Interviewer: The target is a DUF5615 domain-containing protein from Alphaproteobacteria, possibly just one domain of it. What is its binding site like?

Designer: It spans helices, strands and loops, with hydrophobic side chains flanked by charged ones. The structures and outcomes here are all computational predictions, not experimental measurements.

Interviewer: The target sequence is: MRFVVDANLPPDIADWLRSRGHDAVAVRDLGLRESPDGPIWDAALARGAVVITKDADFAMWALSRDPAPRIVWLRTGNLRRRAQLEHLDKVWLSVLNRLANDAPIVEVW

The binder is a nanobody, numbered sequentially along its chain, and it starts as: QVQLVESGGGLVQAGGSLRLSCGASGTSLRVIITGWYRQASGKQRELVASILDGGRTYYADSVKGRFTISRDNAKNTVYLQMNSLKPEDTAVYYCKALVYAGGRTEYYWGQGTQVTVSS

Backbone model:
């Protein structure tokens, strides 16, 4: 599965996704580190990728924009890098199952 | 099964007010995002306002300062307070919600409620 990891998340998330066989890129690695959310959204659509973000703006935009990428919305607050990865690891199979069932947004708490 | 029911539409004179309600019903549901849309005759449906379960809101420029979206999580109900109504606000108003229920996350639409603003 293809992912775009938002700039305000640790790029280690992209590395972790790759270690699990996914095609993942961090926004920082696309030269979009300080970009508005619009270019990030467009990059995800062009790649056929799921966006991983903490930013509620992506969830809000999914109501008004068509087409929209699928979104994994991290609602865990500001976790440290290691804690964020550990939490994703615990719930990842559930996230993948919900994405496979066409959930437009998957919340992670 | 999830159902969205709009209410509160009607005929009102320009400058008047209406309050729309969008009630969500169903077993063990959680409403994540709700948006109000409108569709005037011959036009495309447009997003007017939206609200997250955490209270963050969005407004289209055409309604900023006149419309207020709010929610009552205990009732699974979202309100659109429409003040200073103009004839240009005449449309069928729809709610759309992203709802988690029964292990699934899906969008649902209401049936719509007519708002007519006379001059």
């Amino acid at each position: 599965m293809r992912f775009v990891v938002d700039a305000n998340l640790p790029p280690d998330i992209a590395d972790w996704l790759r270690s699990r066989g996914h095609d993942a890129v961090a926004v920082r690695d696309l030269g979009l580190r300080e970009s508005p959310d619009g270019p990030i959204w467009d990059a995800a659509l062009a790649r056929g990728a799921v966006v991983i973000t903490k930013d509620a703006d992506f969830a809000m935009w999914a109501l008004s924009r068509d087409p929209a990428p699928r979104i994994v919305w991290l609602r865990t607050g500001n976790l440290r890098r290691r804690a964020q990865l550990e939490h994703l690891d615990k719930v990842w199979l559930s996230v993948l199952n919900r994405l496979a069932n066409d959930a437009p947004i998957v919340e992670v708490w | 099964q999830v159902q969205l029911v709009e209410s509160g539409g009607g005929l009102v004179q320009a400058g008047g007010s209406l309050r729309l309600s969008c009630g969500a019903s169903g077993t063990s549901l959680r409403v994540i995002i709700t948006g109000w849309y409108r569709q005037a005759s011959g036009k495309q449906r447009e997003l007017v306002a939206s609200i997250l379960d955490g209270g963050r809101t969005y407004y289209a420029d055409s309604v900023k300062g006149r419309f207020t979206i709010s929610r009552d999580n205990a009732k699974n109900t979202v309100y659109l307070q429409m003040n200073s109504l103009k004839p240009e606000d005449t449309a069928v108003y729809y709610c759309k919600a992203l709802v988690y229920a029964g292990g699934r996350t899906e969008y649902y639409w209401g049936q719509g409620t007519q708002v007519t603003v006379s001059s």

Which target residues does it face?

Designer: The helices present Asp57, Ala59, Met60, Leu63 and Ser64, with Arg98 nearby. The strands supply Trp73, Ile105 and Glu107, and the loops add Arg75 and Pro104. Each mutant is built on the best design so far, the incumbent, and compared with it.

Interviewer: What happens with R30I and I32H in CDR1, together with Y107I in CDR3?

Designer: That is expected to hurt badly. In the incumbent, binder Arg30 forms a salt bridge with target Glu107, binder Ile32 rests against that same glutamate, and binder Tyr107 lies on target Leu63 and Pro104. The mutant has no reliable pose, and the blame cannot be divided among simultaneous edits.

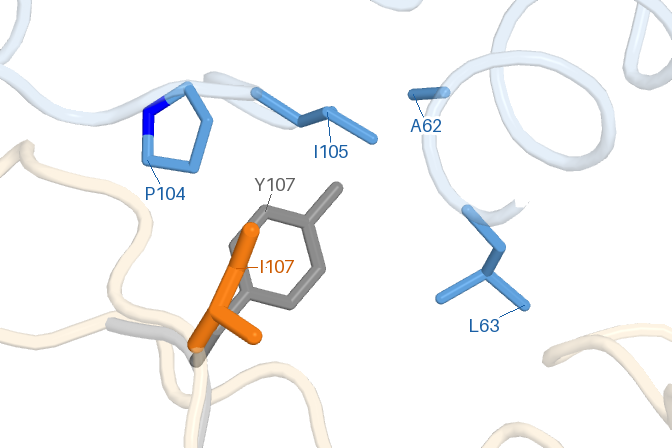
Y107I near target Ala62, Leu63, Pro104 and Ile105, with the mutant overlaid on the earlier pose; in close-ups the old side chain is gray, the new one orange and the target blue. Only one of the repeated predictions is pictured each time, with dashes for its possible hydrogen bonds; the description keeps to bonds found in a majority of the models.

Interviewer: How about D53H, in CDR2?

Designer: It is expected to hurt a great deal. Binder Asp53 pairs with target Arg75, although it also sits near the like-charged target Glu107. Histidine is mostly neutral and cannot replace that salt bridge, which may be why the model finds no convincing placement.

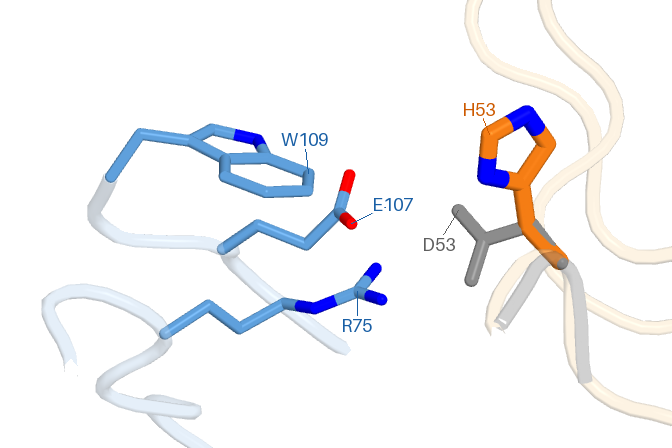
D53H near target Arg75, Glu107 and Trp109, with the mutant overlaid on the earlier pose.

Interviewer: And R30F, in CDR1?

Designer: This edit is expected to hurt severely. Phenylalanine removes the binder's positive charge near target Arg75, but also gives up the salt bridge to target Glu107, and the pose becomes uncertain. I infer that the attraction outweighs the repulsion.

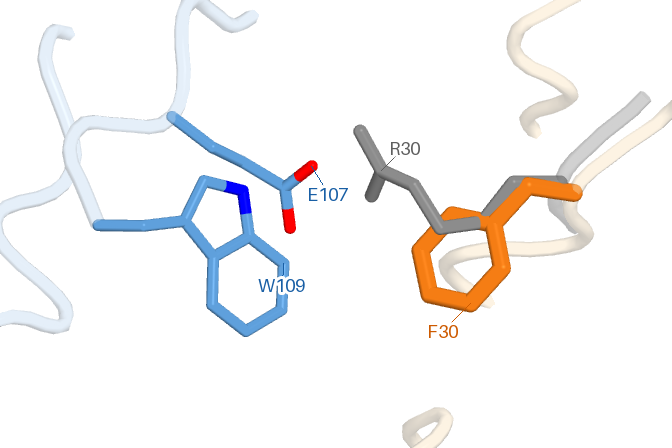
R30F with target Glu107 and Trp109.

Interviewer: What does I32L do in the same loop?

Designer: It is expected to hurt heavily. Binder Ile32 lies against target Glu107, and with leucine no dependable pose emerges. The two side chains are equal in size, so isoleucine's branch near the backbone may matter for the fit or the loop's shape. The contacts alone don't settle it.

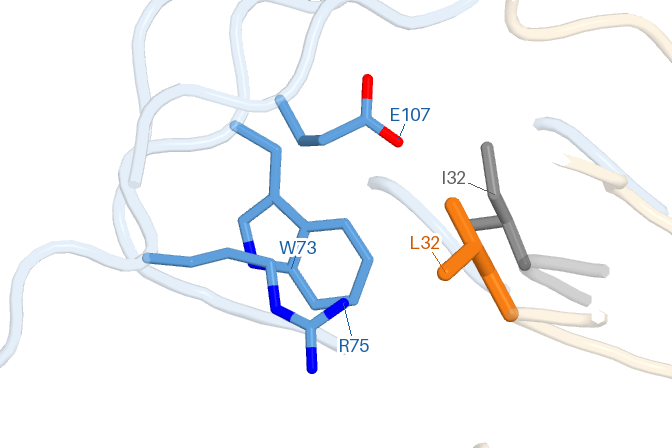
I32L with target Trp73, Arg75 and Glu107.

Interviewer: Back in CDR2, what about D53K?

Designer: This mutant is also expected to hurt greatly. Lysine could in principle pair with target Glu107, but it brings a positive charge toward target Arg75, the aspartate's former partner, and no clear pose results. Together with histidine, it suggests that this position needs its negative charge.

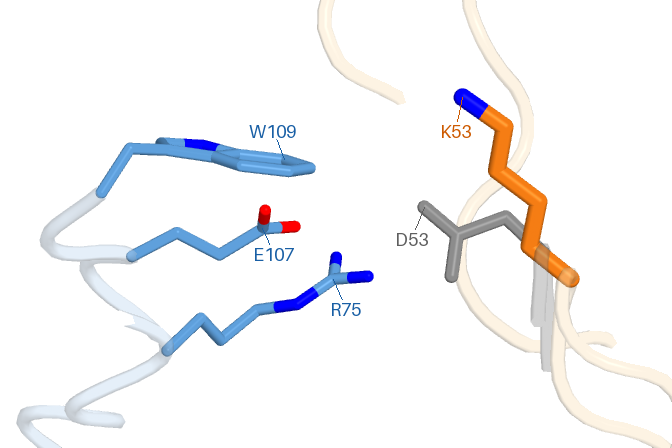
D53K with target Arg75, Glu107 and Trp109.

Interviewer: How does Y100E fare, in CDR3?

Designer: It is expected to help. Binder Tyr100 only grazes target Arg98, whereas glutamate forms a salt bridge with it. The new charge also lies near target Glu107, but the pairing apparently more than pays for that. The mutant becomes the incumbent.

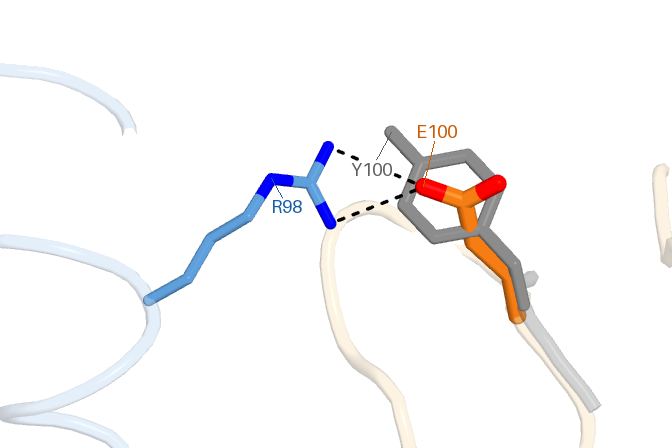
Y100E with target Arg98.

Interviewer: And L98F, also in CDR3?

Designer: That is expected to hurt substantially. Binder Leu98 sits on target Pro104 and Ile105, while phenylalanine meets Leu63 and Pro104, and the whole nanobody shifts. Binder Ile33, Tyr37 and Leu52 pick up contacts with target Pro104, Ser64 and Glu107, respectively. However, binder Arg30 loses its salt bridge to Glu107, and binder Ile32 leaves that residue too. The ring seems to fit only at the expense of CDR1's hold.

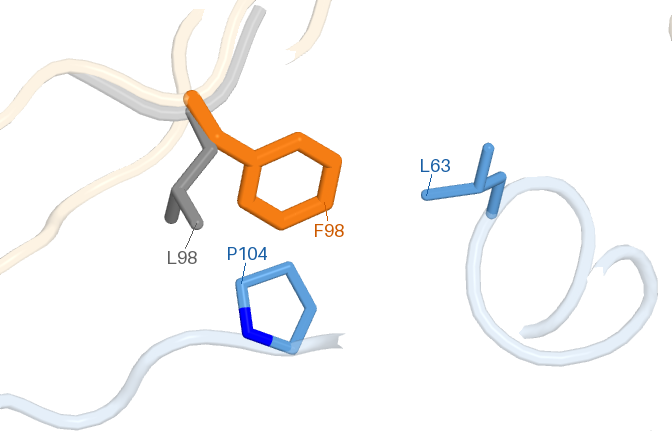
L98F with target Leu63 and Pro104, with the old binder overlaid on the new pose.

Interviewer: What about combining S50W, L52M and R56V in CDR2?

Designer: Together they are expected to hurt badly. Binder Ser50 only skims target Met60 and Leu63, and binder Leu52 nestles against Met60 and Trp73. Binder Arg56 lies along target Ala56 and Met60 and pairs with Asp57. The mutant has no trustworthy pose. Crowding by tryptophan, altered packing and the lost charge are all possible causes.

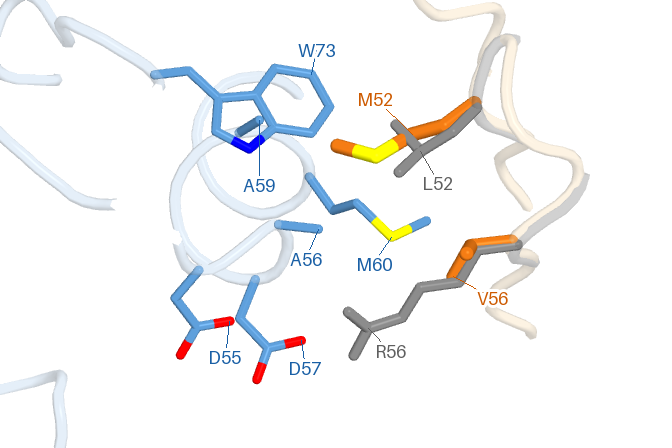
L52M and R56V near target Asp55, Ala56, Asp57, Ala59, Met60 and Trp73, with the mutant overlaid on the earlier pose.

Interviewer: And R56T by itself?

Designer: It too is expected to hurt greatly, and the placement is again uncertain. Arginine offers a long stem to target Ala56 and Met60 and a charged tip to Asp57. Threonine, like valine, is short and uncharged, so it probably serves neither role.

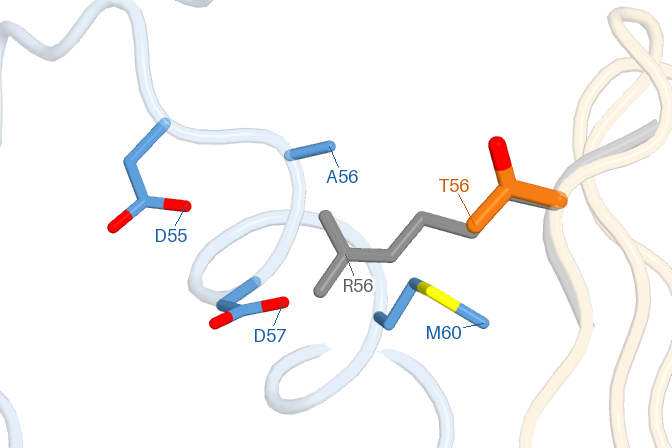
R56T with target Asp55, Ala56, Asp57 and Met60.

Interviewer: In CDR3, what comes of L98P?

Designer: Proline is expected to hurt severely. It lacks leucine's reach toward target Pro104 and Ile105 and constrains the binder's backbone, and no firm pose appears. Given the phenylalanine result, this spot seems to need leucine's particular size and shape.

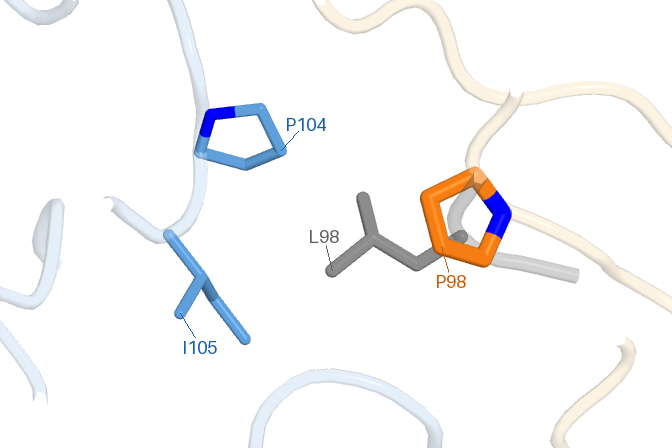
L98P near target Pro104 and Ile105, with the mutant overlaid on the earlier pose.

Interviewer: What about T57I, in CDR2?

Designer: It is expected to make little difference. Threonine and isoleucine both just brush target Met60, so the added hydrophobic surface seems to go unused. Binder Arg56 loses touch with target Ala56 at no evident cost. The incumbent keeps threonine.

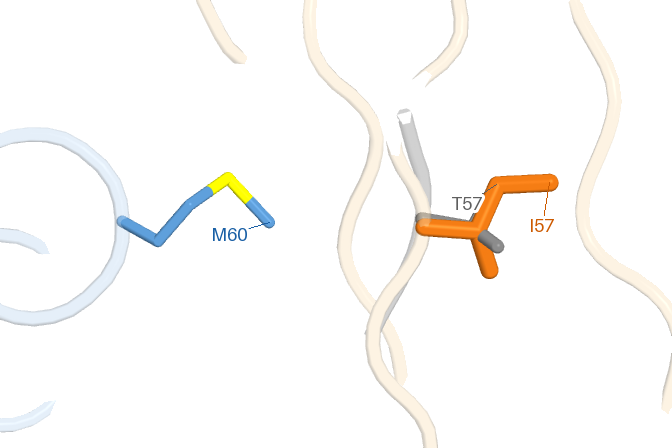
T57I with target Met60.

Interviewer: And Y107F, in CDR3?

Designer: Dropping the hydroxyl is expected to help. The binder's ring keeps target Leu63 and Pro104 and now reaches Ala62. Binder Lys96 also comes to rest against Leu63 and hydrogen-bonds to its backbone. A less polar ring plausibly settles more snugly on this hydrophobic patch. This mutant takes over as incumbent.

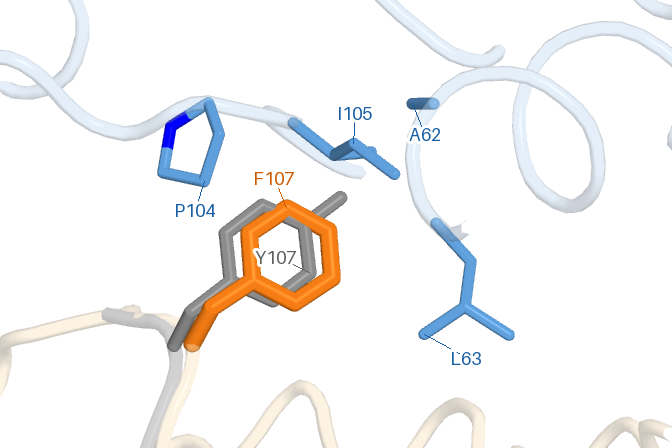
Y107F with target Ala62, Leu63, Pro104 and Ile105.

Interviewer: How does I33L do, in CDR1?

Designer: Binding is expected to stay about the same. Binder Ile33 touches target Ala59 and Leu63, while leucine touches Met60 and Leu63. It looks like an even exchange of hydrophobic contact, and the incumbent is unchanged.

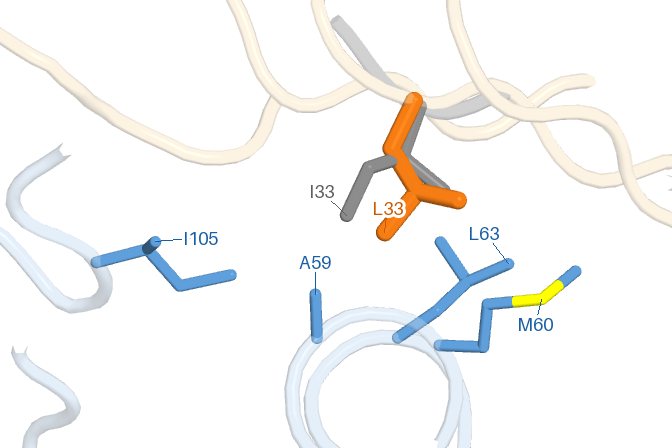
I33L with target Ala59, Met60, Leu63 and Ile105.

Interviewer: What happens with I32Y, L98F and F107L together?

Designer: The combination is expected to hurt heavily. It alters binder Ile32 against target Glu107, binder Leu98 against target Pro104 and Ile105, and the ring over target Ala62, Leu63 and Pro104. No credible pose remains. L98F is damaging alone and could be enough to explain this, so we learn little about the other edits.

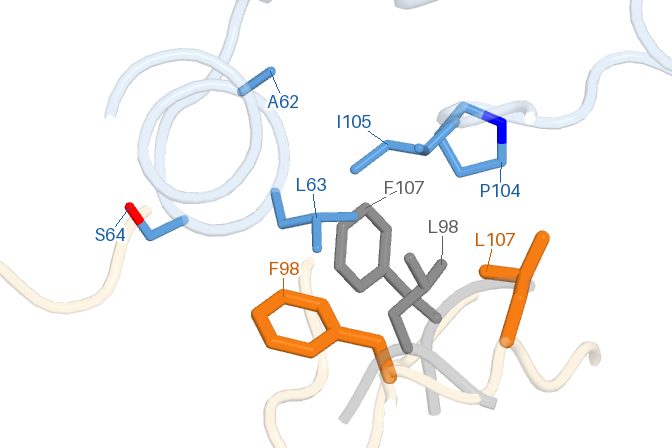
L98F and F107L with target Ala62, Leu63, Ser64, Pro104 and Ile105.

Interviewer: And R30I on its own?

Designer: It is expected to hurt a great deal. The binder's salt bridge to target Glu107 disappears, and isoleucine makes no lasting contact with the target. As with phenylalanine, a hydrophobic side chain seems a poor substitute for the charge.

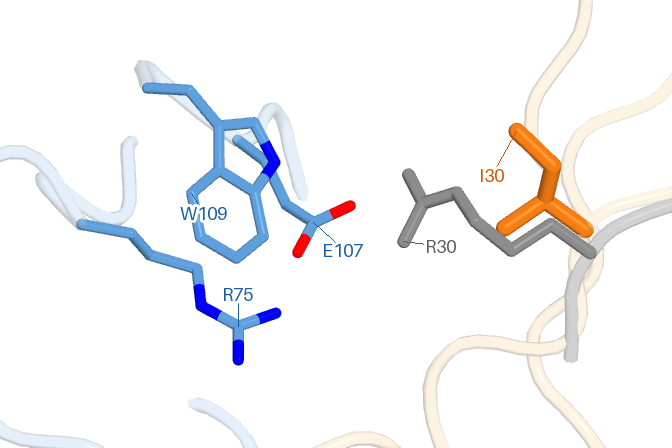
R30I with target Arg75, Glu107 and Trp109.

Interviewer: What about I33L with E106G and F107Y?

Designer: This set is expected to help, and it becomes the incumbent. Binder Leu33 again trades target Ala59 for Met60 while keeping Leu63. Binder residue 106 only grazes target Pro104, whether glutamate or glycine. The restored binder Tyr107 keeps Pro104 but lets go of Ala62 and Leu63. Binder Lys96 loses its hydrogen bond to the Leu63 backbone, while framework Leu47 gains contact with Leu63.

The contacts don't readily explain the gain. I33L alone changes little, and F107Y undoes a helpful edit. Glycine might let CDR3 relax, or removing the glutamate might matter, but no mutant isolates E106G.

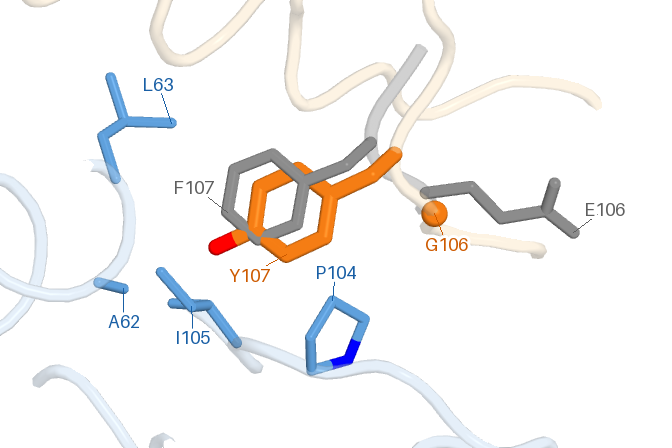
F107Y and E106G with target Ala62, Leu63, Pro104 and Ile105.

Interviewer: How about T105W, in CDR3?

Designer: Tryptophan is expected to hurt badly. Binder Thr105 lightly touches target Arg98 and the stretch from Asp102 to Ile105, and the mutant has no reliable pose. There may be too little room for a large ring, even though threonine's contacts are faint. The incumbent stays.

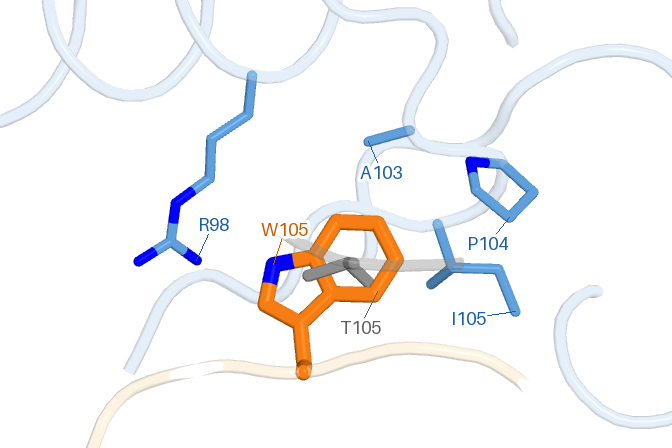
T105W with target Arg98, Ala103, Pro104 and Ile105.

Interviewer: Which design comes out best overall?

Designer: The one carrying I33L, Y100E and E106G, with binder residue 107 back at its original tyrosine. It is predicted to bind far better than the start, and its modelled interface is confident. Its sequence is: QVQLVESGGGLVQAGGSLRLSCGASGTSLRVILTGWYRQASGKQRELVASILDGGRTYYADSVKGRFTISRDNAKNTVYLQMNSLKPEDTAVYYCKALVEAGGRTGYYWGQGTQVTVSS

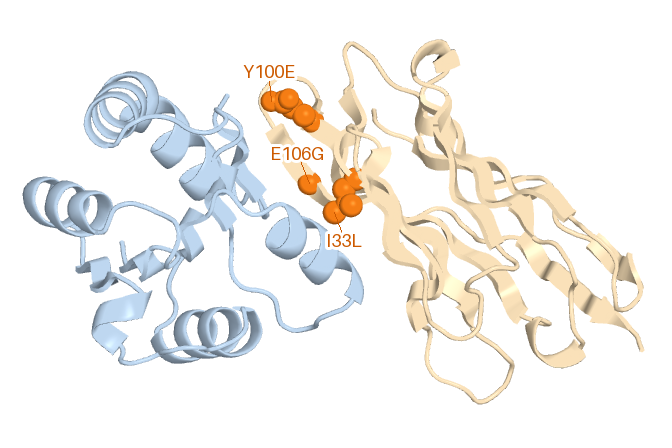
The whole final complex, with the target pale blue, the binder pale orange and the side chains that differ from the start as orange spheres.

Interviewer: So what does this target want from a binder?

Designer: The predictions favor matched charges around a closely fitted hydrophobic center. Binder Arg30 pairs with target Glu107, binder Asp53 with target Arg75, binder Arg56 with target Asp57, and binder Glu100 with target Arg98. These pairs seem worth keeping even where a like charge sits nearby.

For packing, they favor binder Ile32 against target Glu107, binder Leu52 against target Met60 and Trp73, and binder Leu98 against target Pro104 and Ile105. Binder position 33 accepts isoleucine or leucine beside target Leu63, which binder Tyr37, Leu47 and Lys96 also contact. At binder position 107 they favor an aromatic ring over target Pro104: phenylalanine does better as a single edit, while tyrosine appears in the best design alongside Leu33 and Gly106.

They argue against removing or reversing the paired charges, reshaping binder residues 32 and 98 even modestly, or putting a bulky ring at binder position 105.